# Designing a minibinder for an iron ABC transporter ATP-binding component

The target was the ATP-binding component of an iron compound ABC transporter from Limosilactobacillus, possibly a single domain of it.

Target sequence: MPAMFKLDHVTFAYPHQAPLIQDLTIGVPTGQLTCLVGPNGSGKSTLFKLLTRSQKPQSGTVTMDGQDVWAYSPREFARQVAIVHQHNPVYDEIKVRDLVVMGRLPYQSLLSDFPATDEKGEAILAELGLTDLVDRPLLTLSGGQQQLVWLAAALNQDAQAIFLDEPTTYLDLHFQVNFLKLLQRIQAQRQLTIVMIIHDLNQALQYGQHCLLFKEGQVVDSGAPEQVLSAERVSEVFNLDCYQVATPAGMRLFQN

Starting binder, 84 residues: MKKWDELTDEQRDDFLNTLRQAVEFDEDFEKDMKAFAKFAKKKAKEGGSEEEQEKLLKRYKRYMKLFNLFIQLLTGQLRQILNQ

Modelled complex:
Amino acid sequence: MPAMFKLDHVTFAYPHQAPLIQDLTIGVPTGQLTCLVGPNGSGKSTLFKLLTRSQKPQSGTVTMDGQDVWAYSPREFARQVAIVHQHNPVYDEIKVRDLVVMGRLPYQSLLSDFPATDEKGEAILAELGLTDLVDRPLLTLSGGQQQLVWLAAALNQDAQAIFLDEPTTYLDLHFQVNFLKLLQRIQAQRQLTIVMIIHDLNQALQYGQHCLLFKEGQVVDSGAPEQVLSAERVSEVFNLDCYQVATPAGMRLFQN
Amino acid sequence: MKKWDELTDEQRDDFLNTLRQAVEFDEDFEKDMKAFAKFAKKKAKEGGSEEEQEKLLKRYKRYMKLFNLFIQLLTGQLRQILNQ
């Protein structure tokens, strides 16, 4: 299975701390939605930061398409990788249109014509059901709508990989379901590589195609979510007493 | 807002890496501005029309708007770290 991202013997620690990731070798499959799951402090966010060049490994290499992520310029990397954060900073006067067009920044040059309108961004907003909001200040939108606008900006970046950091944690269930269904559809339509930190294991089972299960700085299992997130493995990794129930939507996990 | 001494080592490292991103982007911006200055100087030698001059100014304004928005978002991330 081809892997868009690879870690090769990667070790990372924050200053004056024991390594959070030690000698890790793994891959992230091309064209799939990969869920990063595991207890807090187990290495999920650290891997996310390493893959997105937010942190440099102490040793080993992190590659994208065979090239060290640190060999790309910031602009080159931004053309390939987009990030949607859990909490996105917003200023009062930023409109939806302005935020979405920011996704084009990696492609803009003072030496070439700059289109008067962002037709791609407007088409993306229409796909996400946000056309009527284009001139609204972002802060006047619901949290769910705001996350959709950030997704639109990431899509407007035309990146081959999208990284989402707990994108639904603070949304009500309705928006969580709609966001994940939409993300799944977009992933399939565009053949995107998606990496998502997610804490709800049943959401990983329902929407994920690949799963990396973390414990204590190690990936203890990887593969299809139903193979990785068994009741036995989840109970061991999370120190819980879980059982599985078959549903029309597949196996789901419950805690005793 | 927390002071620097009140941050954890992780928070300090995240702050410094966010600043590094801003510096790297600023270096890309400097390259663009140098190239733009050369381009504008060439156009002045060629005696460009008022319409061509207005197009160049509009391009500059639009690029600066996007750049300033990006810097504002990075500034917001730095403030967010300090408020944790």

The site on the target combined a nonpolar helical surface (M102, L105, W150), a loop from Q108 to A116, and a region bearing Y14 and the basic residues K49, R53 and R75. The binder met it with two helices. All structures were computed, and all effects came from comparing modelled interfaces rather than from measurement. Each variant was judged against the template, the best design up to that point.

## 1. E24Q+Y60D

In the binder's first helix, E24 formed a salt bridge with target R53 and touched P74, while Y60 in the second helix grazed target L110. The pair was predicted to be damaging, and the starting design remained the template. No reliable binding mode emerged. Losing the charge pair or placing a carboxylate beside a leucine could each have been responsible.

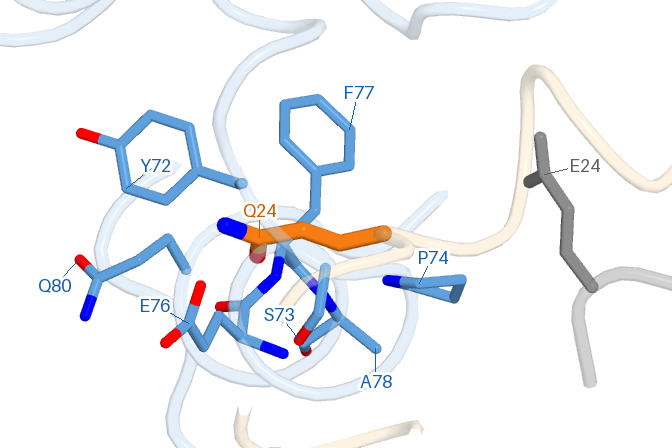
E24Q overlaid on the template's pose near target S73, P74 and E76, with the old side chain gray, the new one orange and target residues blue. The close-ups each come from a single predicted structure, whose polar contacts are dashed; some don't hold up in repeat predictions, and the text doesn't count them.

## 2. F29Y+L69T

Binder F29 had no steady partner, whereas L69 lay against target I94, D98 and M102. The calculation favored this variant, which became the template. Y29 still lacked a steady contact, and T69 kept only M102. Binder Q72 and G76 lost their backbone hydrogen bonds to Y91, but Q72 reached I94, L73 reached L99 and R79 met Y91. The smaller threonine may have let the second helix settle differently.

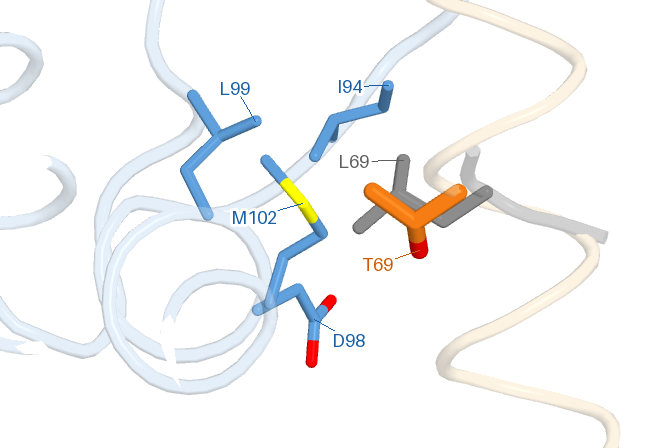
L69T with target I94, D98, L99 and M102.

## 3. F36R+Y63K+G76F

Binder F36 and Y63 both rested on target L110, Y63 also touched Q108, and G76 skimmed P89 and Y91. These replacements were predicted to diminish binding sharply and were dropped. The complex could not be modelled with confidence. Exchanging two rings for charged chains probably deprived L110 of nonpolar cover, although bulk at position 76 may also have interfered.

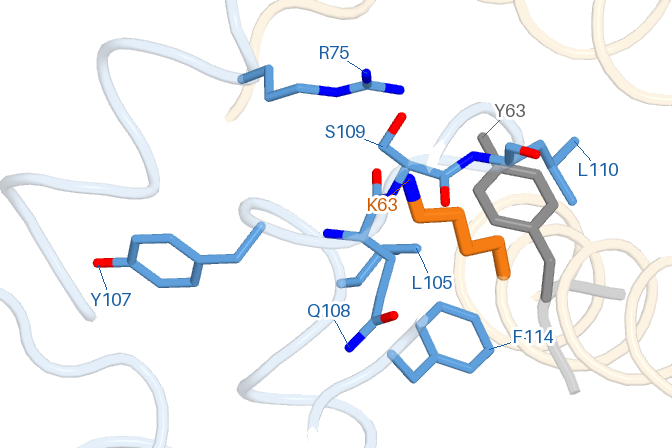
Y63K overlaid on the template's pose near target L105, Q108 and L110.

## 4. R59Y+Y63V+G76R

Binder R59 lay along the target loop, hydrogen-bonding to the L110 and S112 backbone and pairing with D113. Y63 contacted Q108 and L110, and G76 was marginal. The calculation strongly disfavored the set, leaving the template unchanged and the variant's placement uncertain. Tyrosine cannot reproduce arginine's charge and multiple hydrogen bonds, and valine has less reach than a ring, so the loop may have lost two supports.

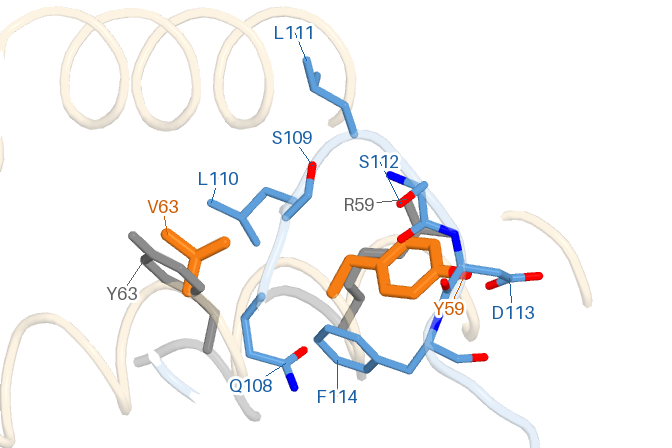
R59Y+Y63V overlaid on the template's pose beside target Q108, L110, S112 and D113.

## 5. Y63R+L66K+F67N

Next to binder Y63 and its partners Q108 and L110, L66 touched target V101, L105 and Q108. F67 made no steady contact. The combination was predicted to be severely damaging and was not kept. No dependable arrangement was found, plausibly because two positive charges now faced a leucine-rich surface. Removing F67 might also have disturbed the binder's own fold.

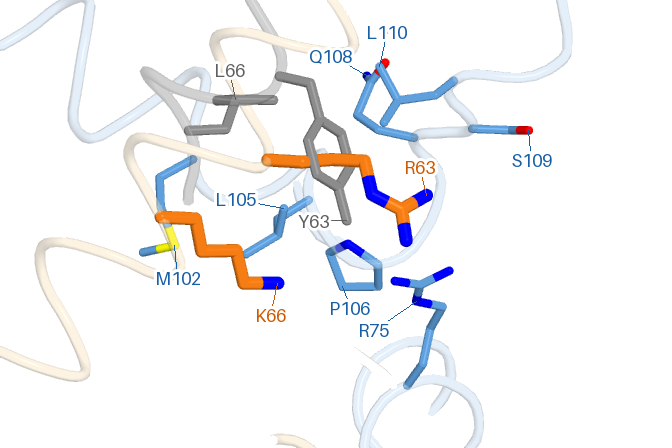
Y63R+L66K overlaid on the template's pose near target M102, L105, Q108 and L110.

## 6. D9L+R79E

Binder D9 only brushed target P15, H16 and Q17, while R79 leaned on Y91. Both replacements together were predicted to be tolerated, without displacing the template. L9 gained Y14 and Q17, whereas E79 nearly let go of Y91. Gains and losses may have cancelled, or these peripheral positions may have mattered little.

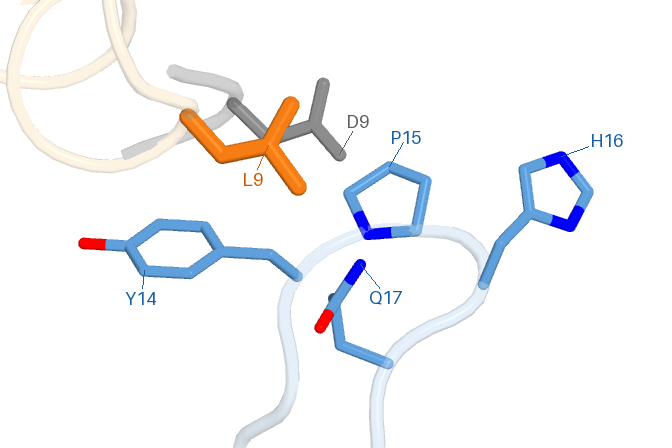
D9L with target Y14, P15, H16 and Q17.

## 7. D9N+R20S+Y63F

Binder D9 was marginal, R20 touched target W70 but sat near the like charge of R53, and Y63 met Q108 and L110. Predicted binding was essentially unchanged, so the template stayed. N9 hydrogen-bonded to the P15 backbone, S20 had no steady partner, and F63 retained L110. Binder D28 also gained a salt bridge with R75. The hydroxyl at position 63 appeared dispensable when the ring remained.

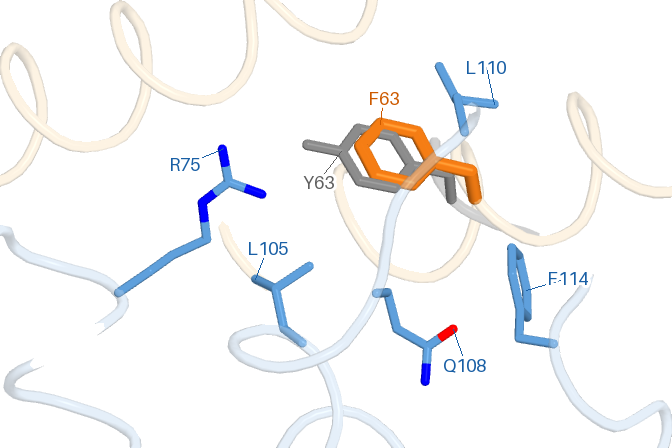
Y63F with target L105, Q108, L110 and F114.

## 8. D28E+D32E+L66S

Binder D28 scarcely reached target R75, D32 formed a salt bridge with it, and L66 contacted V101, L105 and Q108. This trio was predicted to boost binding and became the template.

Both glutamates paired with R75. E28 also hydrogen-bonded to its backbone, and E32 to S109 and the L110 backbone. S66 kept L105 and hydrogen-bonded to Q108, while binder M33 and Y60 closed on L110. The extra methylene probably gave the acids useful reach, though the serine's share could not be separated.

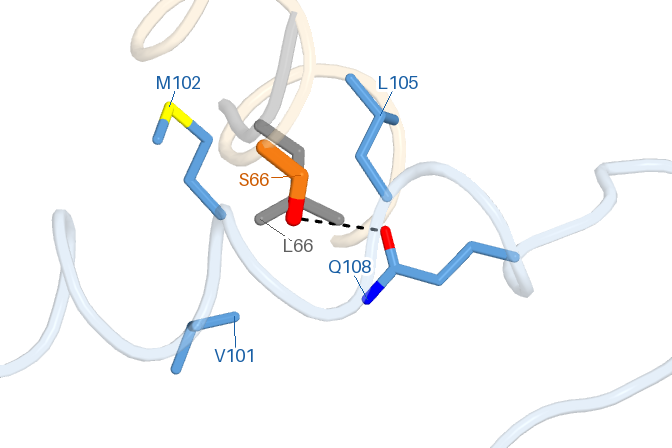
L66S with target V101, M102, L105 and Q108.

## 9. R59H+R62E+Q80R

Binder R59 and R62 both paired with target D113 and hydrogen-bonded to the loop backbone, at L110 and F114 respectively. Q80 touched P89. The variant was heavily disfavored by the calculation and set aside. Its binding mode was unresolved, but the likely difficulty was electrostatic: D113 lost both arginine partners and acquired an acidic neighbor.

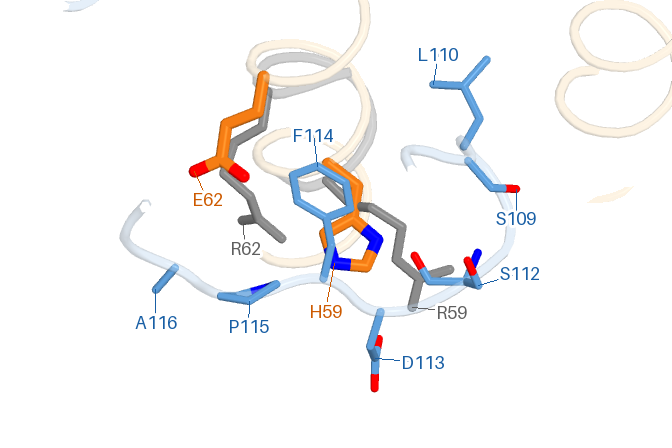
R59H+R62E with target L110, S112, D113 and F114.

## 10. N17H+E32L+A35F

Binder N17 hydrogen-bonded to target S54 and Q55, E32 linked R75 to S109 and L110, and A35 abutted L111. A large loss of binding was predicted, and the template stood. The model offered no trustworthy placement. Leucine could make none of E32's polar bonds, and phenylalanine may have crowded L111.

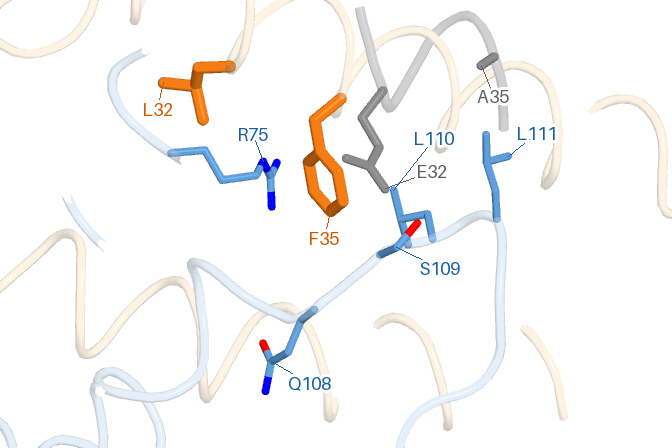
E32L+A35F overlaid on the template's pose near target R75, S109, L110 and L111.

## 11. E28L+A35S

Binder E28 held target R75 by a salt bridge and a backbone hydrogen bond, and A35 touched L111. The calculation disfavored the pair, which was discarded. L28 and S35 still touched the same partners, but the polar bonds at position 28 vanished, and binder E32 and M33 lost nonpolar contact with L110. Mere proximity to R75 seemed a poor substitute for charge pairing.

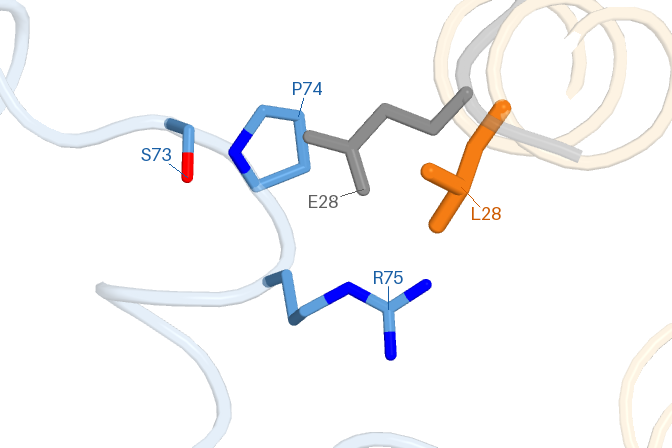
E28L with target S73, P74 and R75.

## 12. D14W+Y60M

Binder D14 formed a salt bridge with target K49, and Y60 bordered L110. These replacements were predicted to diminish binding and were not adopted. W14 found no steady partner. M60 kept L110, but binder E32 and M33 no longer nestled against it. The lost charge pair and looser cover of L110 were both plausible causes.

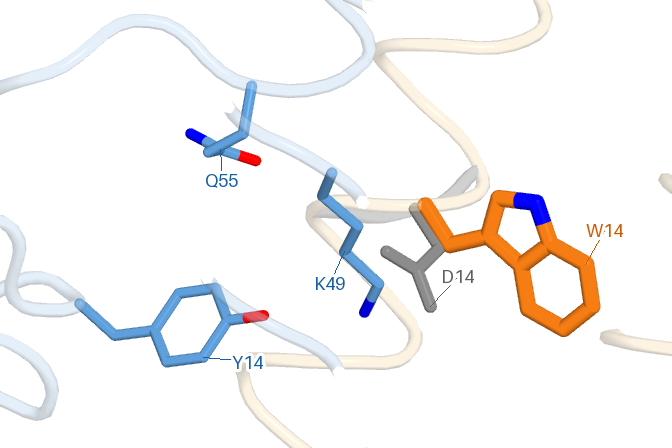
D14W with target Y14, K49 and Q55.

## 13. T18I+L73V+Q77R

Binder T18 had no steady target contact, L73 sat against L99, M102 and W150, and Q77 touched P89. The set was predicted to be advantageous and became the template. I18 remained without a partner, V73 retained M102 and W150, and R77 reached H85 instead of P89. The contacts did not clearly explain the gain.

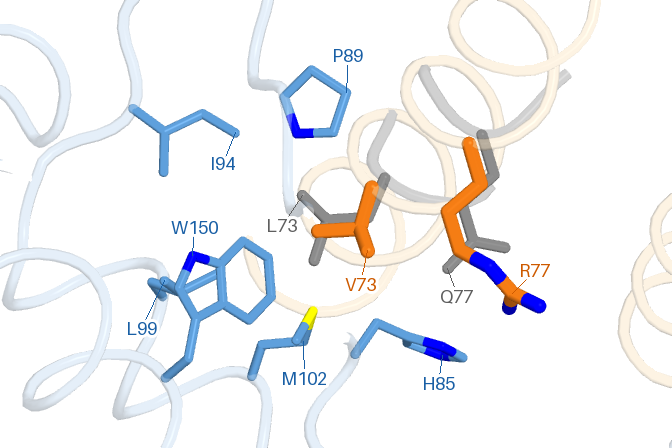
L73V+Q77R with target H85, P89, M102 and W150.

## 14. T69V+R79L

Binder T69 now contacted target I94, L99 and M102, and R79 rested on Y91. The calculation was indifferent to this pair, so the template was retained. V69 and L79 kept the same partners. Valine closely matches threonine in shape, suggesting that size mattered more than the hydroxyl at position 69.

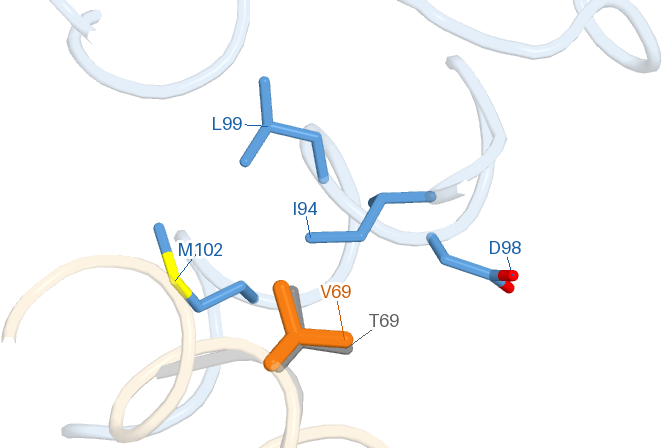
T69V with target I94, D98, L99 and M102.

## 15. R62N+F70Y+R79T

Binder R62 paired with target D113, hydrogen-bonded to the F114 backbone and touched A116. F70 covered M102 and L105, and R79 met Y91. The variant was predicted to be damaging and was left behind. Y70 and T79 preserved their contacts, but N62 merely grazed Q108, and binder E32 lost S109. The short, neutral asparagine probably could not hold the loop.

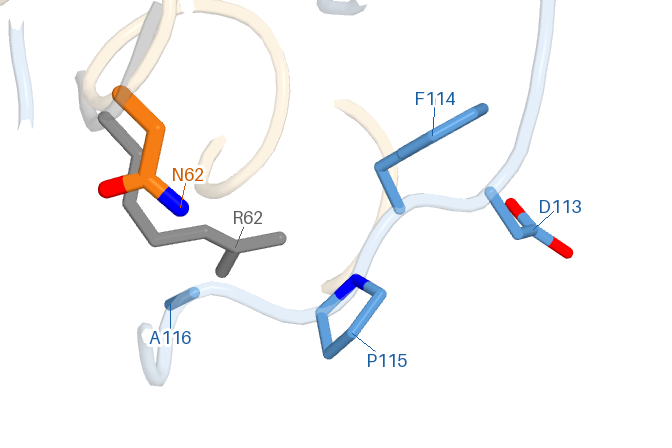
R62N with target D113, F114, P115 and A116.

## 16. E10P+N17G+Y63F+Q80Y

Binder E10 touched target Y14 and paired with K49, N17 hydrogen-bonded to Q55, Y63 spanned Q108 to L110 and F114, and Q80 met P89. The calculation favored these replacements, and the variant became the template.

P10 kept Y14 without the salt bridge, and G17 hardly reached S54. F63 added L105, while Y80 lay against H87 and P89 and hydrogen-bonded to H87. Binder D9 gained Y14 and Q17, although E28 lost its salt bridge. Since Y63F had appeared in a neutral variant, the other replacements or the altered context probably contributed.

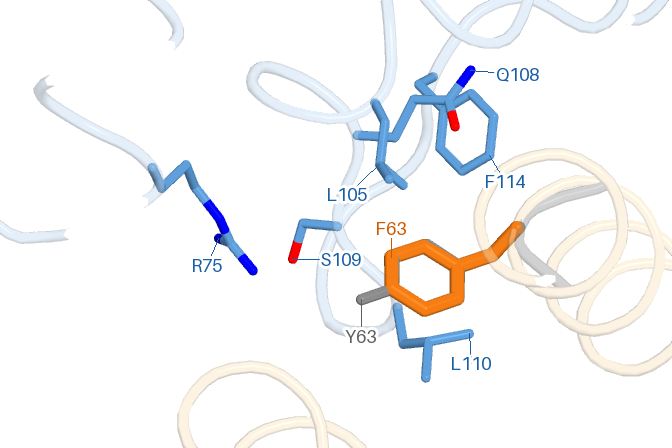
Y63F with target L105, Q108, S109, L110 and F114.

## 17. P10Y+R59I+S66H

Binder P10 touched target Y14, R59 hydrogen-bonded to the L110 backbone and lay along S112 to F114, and S66 contacted L105 and Q108. Binding was predicted to diminish greatly, and the template held. Y10 added S45 and K49, and H66 traded L105 for V101. I59 retained only L110, and binder R62 lost its salt bridge with D113. A weakened grip on the loop likely outweighed the additions.

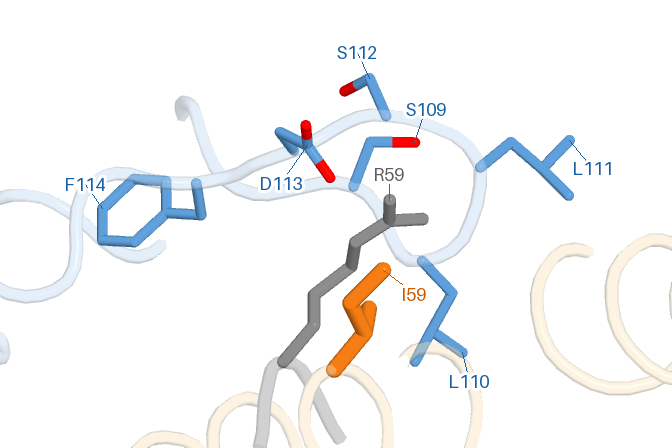
R59I with target L110, S112, D113 and F114.

## 18. F63V+V73M+Y80I

Binder F63 spanned target L105, Q108 to L110 and F114. V73 touched M102 and W150, and Y80 engaged H87 and P89. The set was predicted to be highly damaging and was rejected. No convincing complex resulted. Losing two rings probably removed much contact surface, though the methionine's effect was unknown.

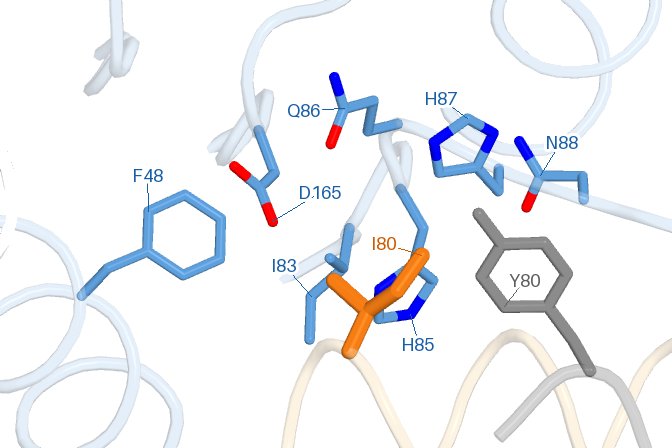
Y80I overlaid on the template's pose near target H85, Q86, H87 and N88.

## The final design

Variant 16 was the best overall, with a confidently modelled interface and far better predicted binding than the start. It carried E10P+N17G+T18I+D28E+F29Y+D32E+Y63F+L66S+L69T+L73V+Q77R+Q80Y.

Final sequence: MKKWDELTDPQRDDFLGILRQAVEFDEEYEKEMKAFAKFAKKKAKEGGSEEEQEKLLKRYKRFMKSFNTFIQVLTGRLRYILNQ

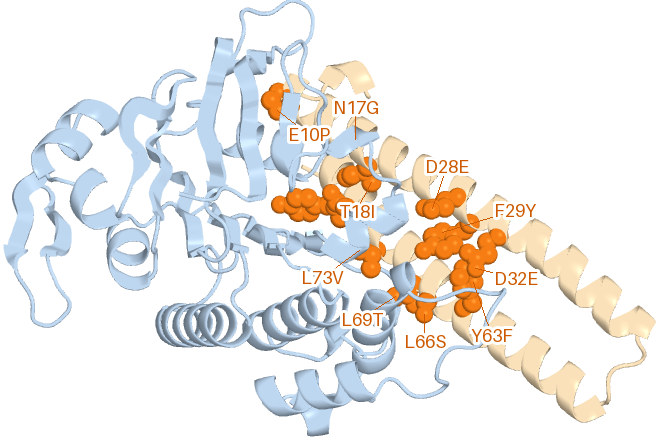
The final complex, with the target pale blue, the binder pale orange and side chains that differ from the start as orange spheres.

## What this target wants from a binder

Because replacements always came in groups, the preferences at individual positions are inferences. The predictions favored a firm hold on the target's Q108 to A116 loop: arginines at binder positions 59 and 62 for its backbone and D113, an aromatic ring at 63, and nonpolar cover for L110 from M33, F36 and Y60.

On the first helix, they favored acids facing the target's basic residues, with D14 at K49, E24 at R53, and glutamates at 28 and 32 by R75. On the second, they favored compact side chains at 66, 69 and 73 alongside F70, facing target L105, M102 and W150, with tyrosine at 80 against H87 and P89. Binder positions 9 and 79 appeared permissive.

The predictions argued against replacing either loop-binding arginine, exchanging the ring at 63 for a small or charged side chain, and making the acids at 14, 28 or 32 nonpolar.